# Mutational analysis of a nanobody against a Mytilus CS domain-containing protein

Target, a CS domain-containing protein from *Mytilus* (possibly a single domain of it): MAEKEEYTIPDAITEEISSKIVETYISIPGLEVKWKIPGIGTAELKNNCSVTPTFNTESLEVVAVVKKDNGVEHKYKYTVQKLPGEIIPSECSTKFKDDQITIVLKKANQSSWEVLLQRGLEQAK

Starting nanobody, numbered sequentially rather than by an antibody scheme: EVQLLESGGGEVQPGGSLRLSCAASGFTIGSGRMSWYRQAPGKQREWVSHITSGGSTAYAESVKGRFTISRDNAKNTLYLQMSSLRAEDTAVYYCARLFLRRGRLEWVWGQGTLVTVKP

Co-folded model of the target and the binder:
């Protein structure tokens, strides 16, 4: 049975970048960014898009909303209820490109997630 | 070089069954998540199911209990077993793979195979 607010579960790829950093790349079709100078600095979301990240010590959620020209909103929710290890929420961030969100996770401990990530991060519904 | 080719679509009566296949070349399907999507006339492409590299599966609510995703790594082929088909399942079905290259996500899609459910 559909809920009152329906969210699409987006596809994503997670990669361990270093002993301290894990990045998750989330496909969000229709997400648009703008640059003050192309390729310089951090891209900002266009006004028709919003991204709201929530980071906790062992979990995270990212909500993205893309509003089309006709006013229809496409809503996405990426949720991980149990990460392979602890992160430092205040040091986690998001970066944007057209059609893509990158979640940057700062691990609290330098233990590797590589084996645990062979199946990707476990998403909750 | 990286290619996906769907087959197995066709016309079927309500309540019928079909098995879709997706032959992959240029990469090993077991190395990452593989997905099925579908697009009905006049609608946006929607996610149907996926299988992870470790074999975990997930399904859209509209197809749970009726569709089963699977793969054969030796044949490098993804499958979608569809049962109890309904008129609303009529769509072009696509298999898809998401790749990561230098921080950029890149989708690879097949050409699609048409499934038509008619009385």

All structures and outcomes described here were predicted by computation, and none was tested in the laboratory.

## Round 1: arginine 33 to proline

Mutating arginine 33 to proline in CDR1 had a large positive predicted effect and set a new baseline. Arg33 had formed a salt bridge with target Asp11, whereas proline rested against target Ile13. The binder's Ser35 and His50 gained hydrogen bonds to Asp11, and its Trp47 met target Ile9. Removing the long side chain may have let these neighbours settle closer.

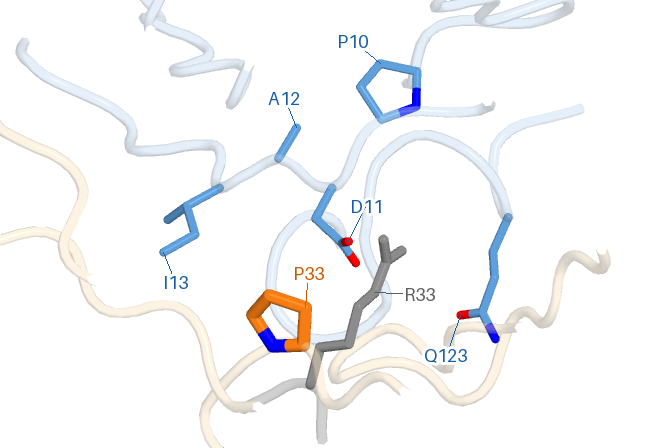
Arginine 33 to proline beside target Asp11 and Ile13, with the old side chain gray, the new one orange and target residues blue. Dashes in these pictures mark polar contacts in a single prediction; only those that persist from model to model count as bonds in the text.

## Round 2: leucine 105 to tyrosine

The calculation strongly disfavored leucine 105 to tyrosine in CDR3. Leu105 had nestled among target Ile13, Tyr25, Ile26, Ser27 and Gln100, and the variant could not be placed reliably. The aromatic ring was perhaps too bulky for this partly hydrophobic strand surface.

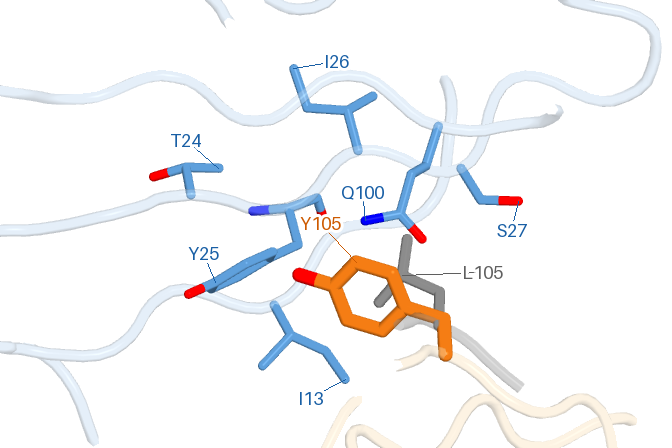
Leucine 105 to tyrosine, overlaid on the baseline pose near target Ile13, Tyr25 and Gln100.

## Round 3: leucine 98 to phenylalanine

For leucine 98 to phenylalanine, also in CDR3, the predicted effect was strongly negative. Leucine had lain against target Asp11, Ala12 and Ile13. No dependable binding mode emerged with phenylalanine, suggesting little room for a rigid ring.

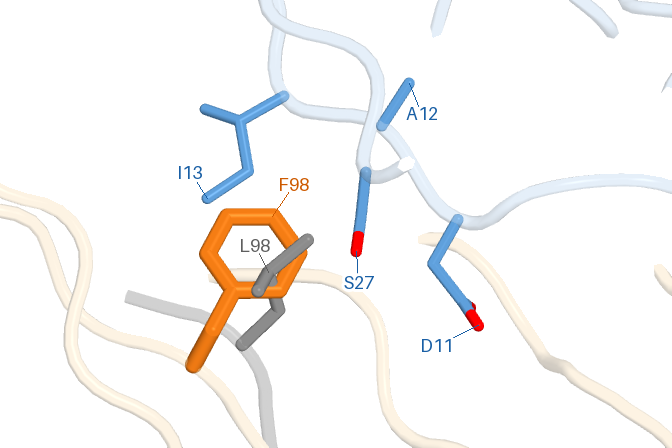
Leucine 98 to phenylalanine, overlaid on the baseline pose near target Asp11, Ala12 and Ile13.

## Round 4: leucine 98 to isoleucine, leucine 105 to glutamate

Together, leucine 98 to isoleucine and leucine 105 to glutamate were heavily disfavored by the calculation. Both leucines had touched target Ile13, and without them the complex was uncertain. Burying a charge at 105 could be costly, but altered branching at 98 might also have contributed.

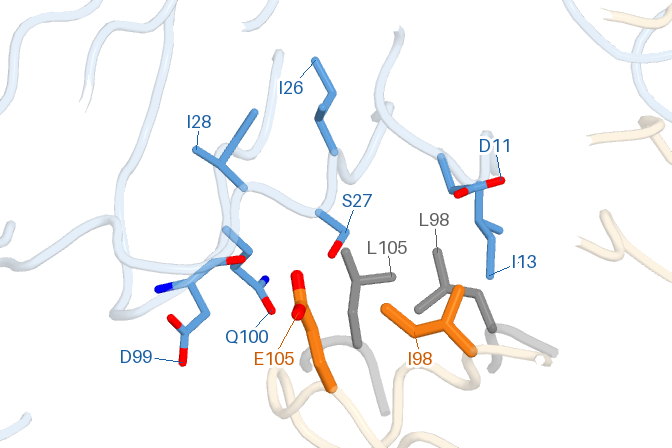
Leucine 98 to isoleucine and leucine 105 to glutamate, overlaid on the baseline pose near target Asp11, Ile13 and Gln100.

## Round 5: leucine 98 to histidine, glycine 103 to glutamate

Pairing leucine 98 to histidine with glycine 103 to glutamate in CDR3 had a large negative predicted effect. Leu98 had supplied nonpolar packing, while the Gly103 backbone had hydrogen-bonded to target Lys97 and Gln100. The variant had no trustworthy placement, and this round could not separate the mutations.

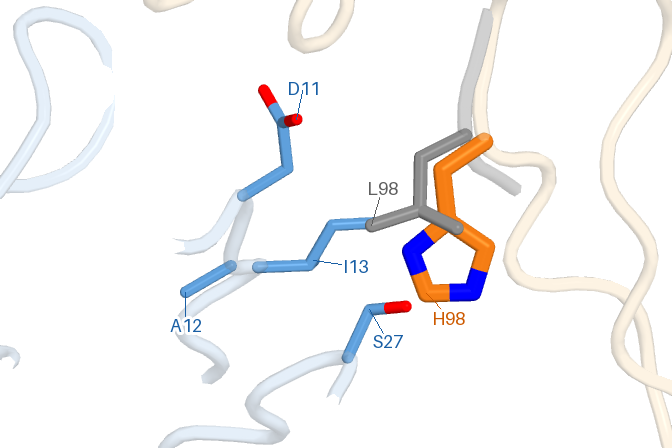
Leucine 98 to histidine, overlaid on the baseline pose near target Asp11 and Ile13.

## Round 6: leucine 105 to glutamine

Leucine 105 to glutamine was strongly disfavored by the calculation. No reliable arrangement replaced leucine's fit against target Ile13, Tyr25 and Ile26. Because glutamine is neutral and similar in size, polarity alone seemed poorly tolerated here.

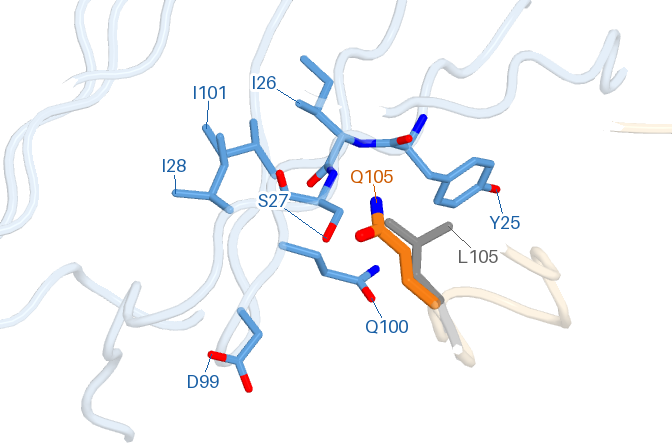
Leucine 105 to glutamine, overlaid on the baseline pose near target Tyr25, Ile26 and Gln100.

## Round 7: glycine 54 to arginine, glycine 103 to leucine

The predicted effect of glycine 54 to arginine in CDR2, combined with glycine 103 to leucine, was negative. Arg54 reached target Arg119, Gly120 and Glu122 but gave up glycine's backbone-to-backbone hydrogen bond with Arg119. Leu103 kept its backbone bonds and added contact with target Tyr25. Among other shifts, binder Tyr37 lost its bond to target Asp11. The new contacts apparently did not repay the losses, though neither mutation could be singled out.

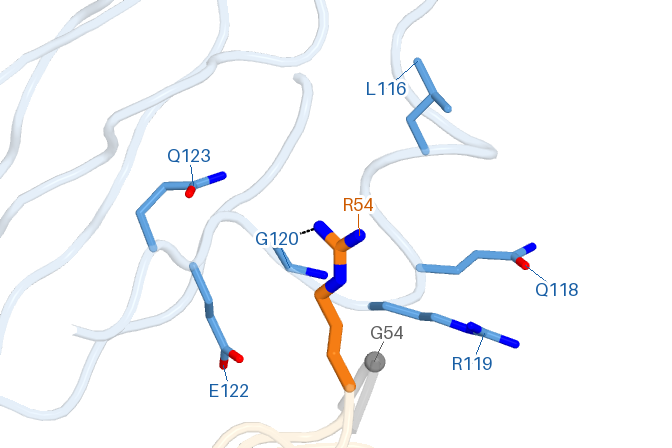
Glycine 54 to arginine, with target Arg119, Gly120 and Glu122.

## Round 8: proline 33 to arginine, tryptophan 107 to arginine

Reverting proline 33 to arginine while mutating tryptophan 107 to arginine in CDR3 was disfavored by the calculation. Both arginines formed salt bridges with target Asp11, but their predecessors' contacts with target Ile13 and Ser27 disappeared. So did the hydrogen bonds from binder Ser35 and Tyr37 to Asp11, suggesting that the charge pairs displaced a better-fitting polar network.

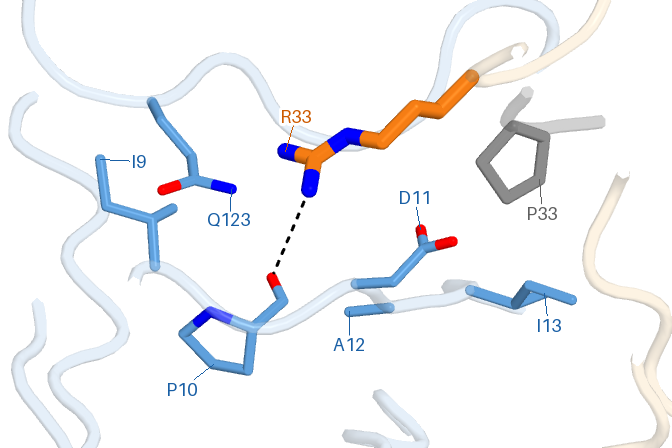
Proline 33 to arginine, with target Ile9, Asp11 and Ile13.

## Round 9: alanine 58 to tyrosine

Alanine 58 to tyrosine in CDR2 was favored by the calculation and joined Pro33 in the baseline. Alanine had only grazed target Ile9. Tyrosine lay against target Ile9, Gln123 and Lys125 and hydrogen-bonded to the Gln123 backbone, probably helping by bridging loops from both ends of the chain. Binder Ser56 also gained a bond to target Glu122.

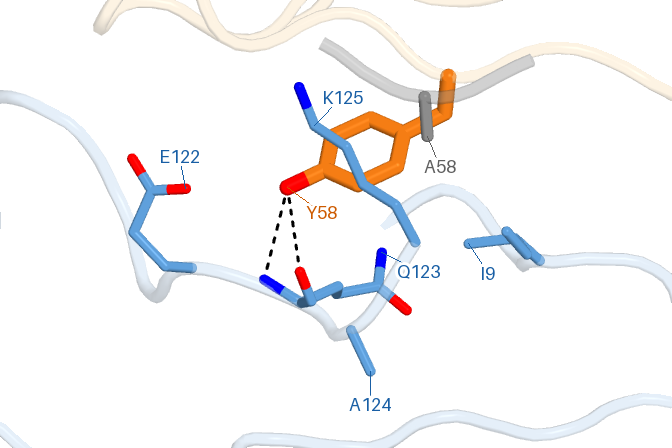
Alanine 58 to tyrosine, with target Ile9, Gln123 and Lys125.

## Round 10: serine 53 to alanine, tryptophan 107 to tyrosine

Serine 53 to alanine in CDR2 and tryptophan 107 to tyrosine jointly had a positive predicted effect, and both entered the baseline. Ala53 lost serine's hydrogen bonds to the backbone of target Gln118 and Arg119. Tyr107 preserved the contacts with target Ser27 and added a hydrogen bond to target Asp11, as binder Tyr37 lost its own. Binder His50 and Tyr58 gained bonds to the target's Ile9 backbone and Glu122, respectively. Either mutation could have driven the improvement.

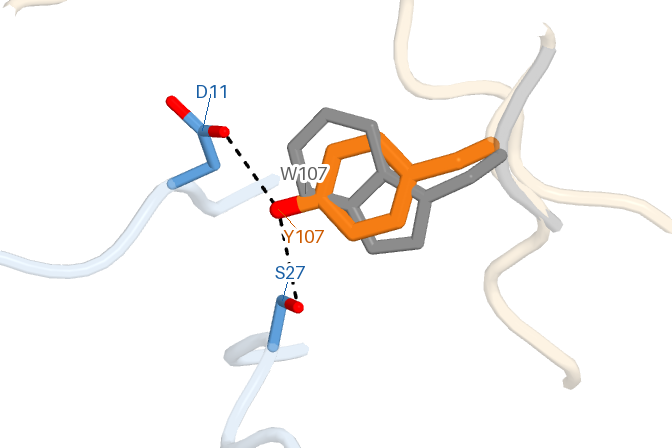
Tryptophan 107 to tyrosine, with target Asp11 and Ser27.

## Round 11: alanine 53 to glutamate

With alanine 53 to glutamate, the predicted effect was roughly neutral, so alanine stayed. Glutamate leaned on target Arg119, which alanine had scarcely reached, but formed no salt bridge despite their opposite charges.

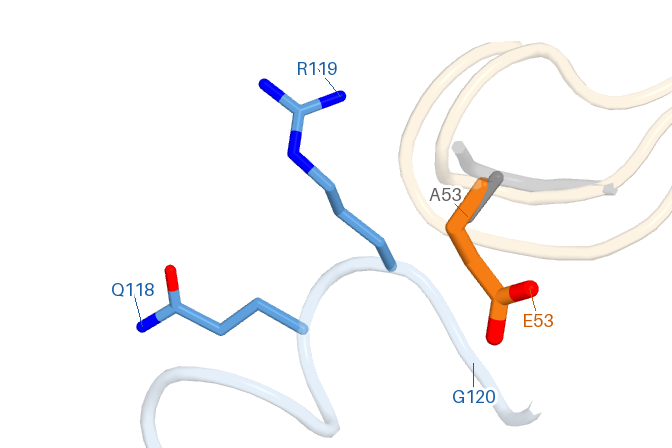
Alanine 53 to glutamate, with target Gln118, Arg119 and Gly120.

## Round 12: leucine 98 to tryptophan

The calculation heavily disfavored leucine 98 to tryptophan. Leucine had fitted against target Asp11 and Ile13, whereas the variant's position was uncertain. As with phenylalanine, crowding was a plausible cause.

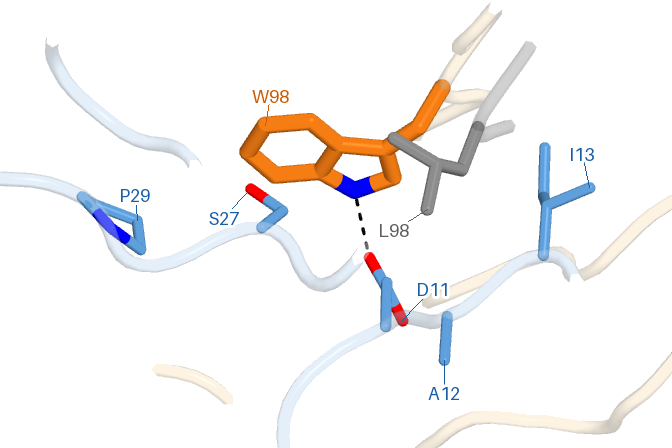
Leucine 98 to tryptophan, with target Asp11, Ile13 and Ser27.

## Round 13: leucine 98 to histidine

On its own, leucine 98 to histidine had a strongly negative predicted effect. No convincing complex emerged, perhaps because a polar ring could not reproduce leucine's fit beside target Ile13. This mutation could therefore account for round 5, leaving the effect of Glu103 unknown.

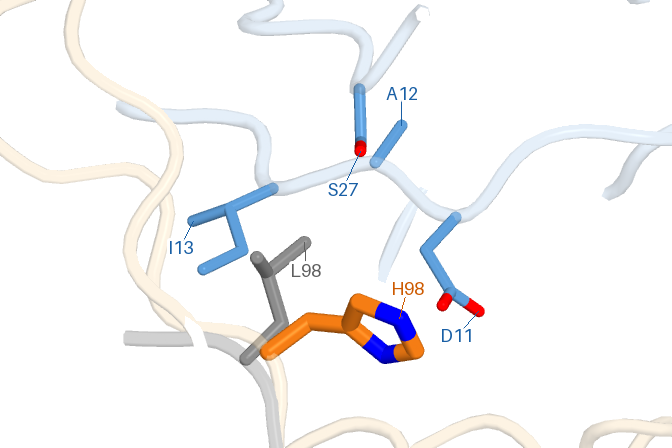
Leucine 98 to histidine, overlaid on the baseline pose near target Asp11, Ala12 and Ile13.

## Round 14: leucine 105 to alanine

Shortening leucine 105 to alanine was strongly disfavored by the calculation. The backbone bond to target Gln100 survived, but all of this residue's packing vanished, and binder Tyr107 lost its bond to target Ser27. Leucine's value thus appeared to lie in filling the site with nonpolar bulk.

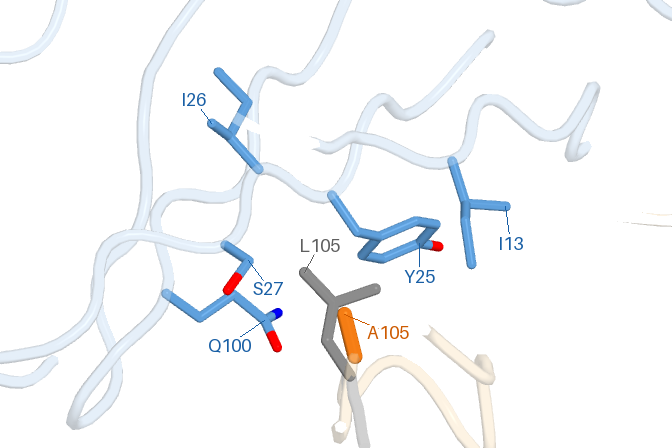
Leucine 105 to alanine, with target Ile13, Tyr25, Ile26, Ser27 and Gln100.

## Round 15: glycine 54 to alanine

Glycine 54 to alanine produced a negative predicted effect. Alanine touched target Arg119 and still hydrogen-bonded to it, but the bond between the two backbones was lost, as in round 7. That bond may require a conformation most accessible to glycine.

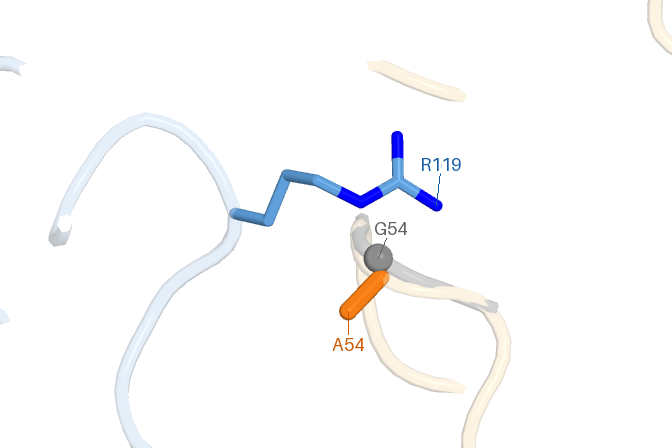
Glycine 54 to alanine, with target Arg119.

## Round 16: tyrosine 107 to alanine

The calculation disfavored tyrosine 107 to alanine. Tyrosine had hydrogen-bonded to target Asp11 and Ser27, while alanine made no persistent contact, presumably lacking both the reach and the hydroxyl group.

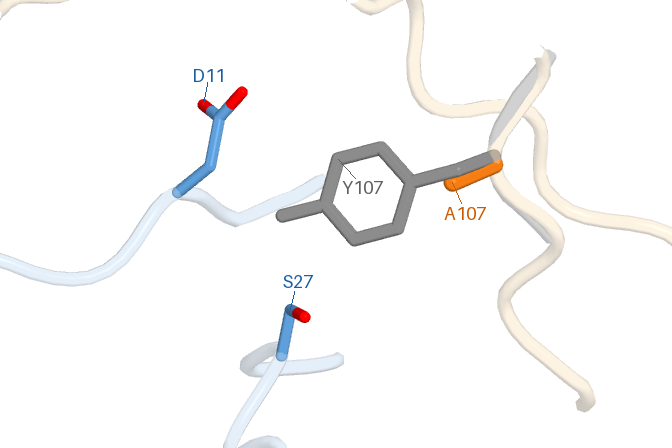
Tyrosine 107 to alanine, with target Asp11 and Ser27.

## Round 17: serine 35 to arginine

For serine 35 to arginine in CDR1, the predicted effect was large and negative. A salt bridge replaced serine's hydrogen bond to target Asp11, but binder His50 lost its bonds to target Ile9 and Asp11, and binder Pro33 parted from target Ile13. The longer side chain probably pushed this region apart.

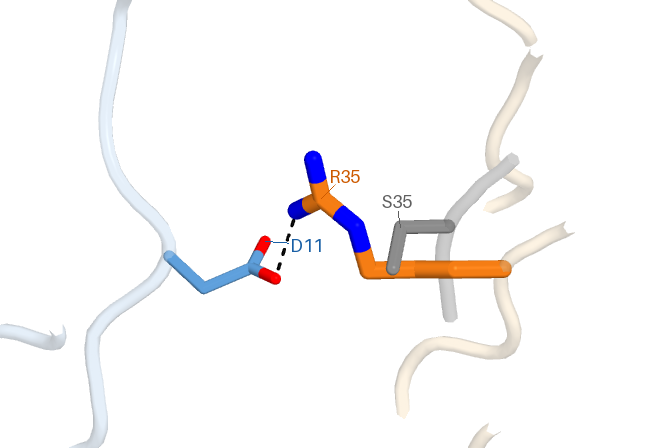
Serine 35 to arginine, with target Asp11.

## The resulting design and the target's preferences

The best design was the baseline from round 10, carrying Pro33, Ala53, Tyr58 and Tyr107. The calculation strongly favored it over the starting nanobody and placed its interface with confidence.

Final sequence: EVQLLESGGGEVQPGGSLRLSCAASGFTIGSGPMSWYRQAPGKQREWVSHITAGGSTYYAESVKGRFTISRDNAKNTLYLQMSSLRAEDTAVYYCARLFLRRGRLEYVWGQGTLVTVKP

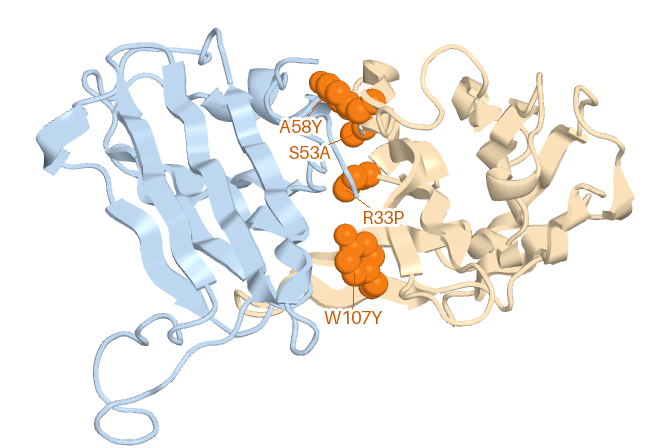
The final complex, with the target pale blue, the binder pale orange and side chains that differ from the start as orange spheres.

Above all, the predictions favored leucines at binder positions 98 and 105, against the strand surface around target Ile13. Rings at 98, and aromatic, polar or small residues at 105, were strongly disfavored, pointing to a need for medium-sized aliphatic side chains.

Around target Asp11, they favored neutral hydrogen bonding from Ser35, His50 and Tyr107, with compact Pro33 against neighbouring Ile13. Designs with arginine at this site fared worse despite their salt bridges, making it a residue to avoid there.

In CDR2, the predictions favored tyrosine at 58, spanning target Ile9 and the C-terminal loop, and glycine at 54, pairing with the backbone of target Arg119. Position 53 accepted alanine or glutamate. Added bulk was favored where it appeared to fill open space, and disfavored where it disturbed existing packing or hydrogen bonds.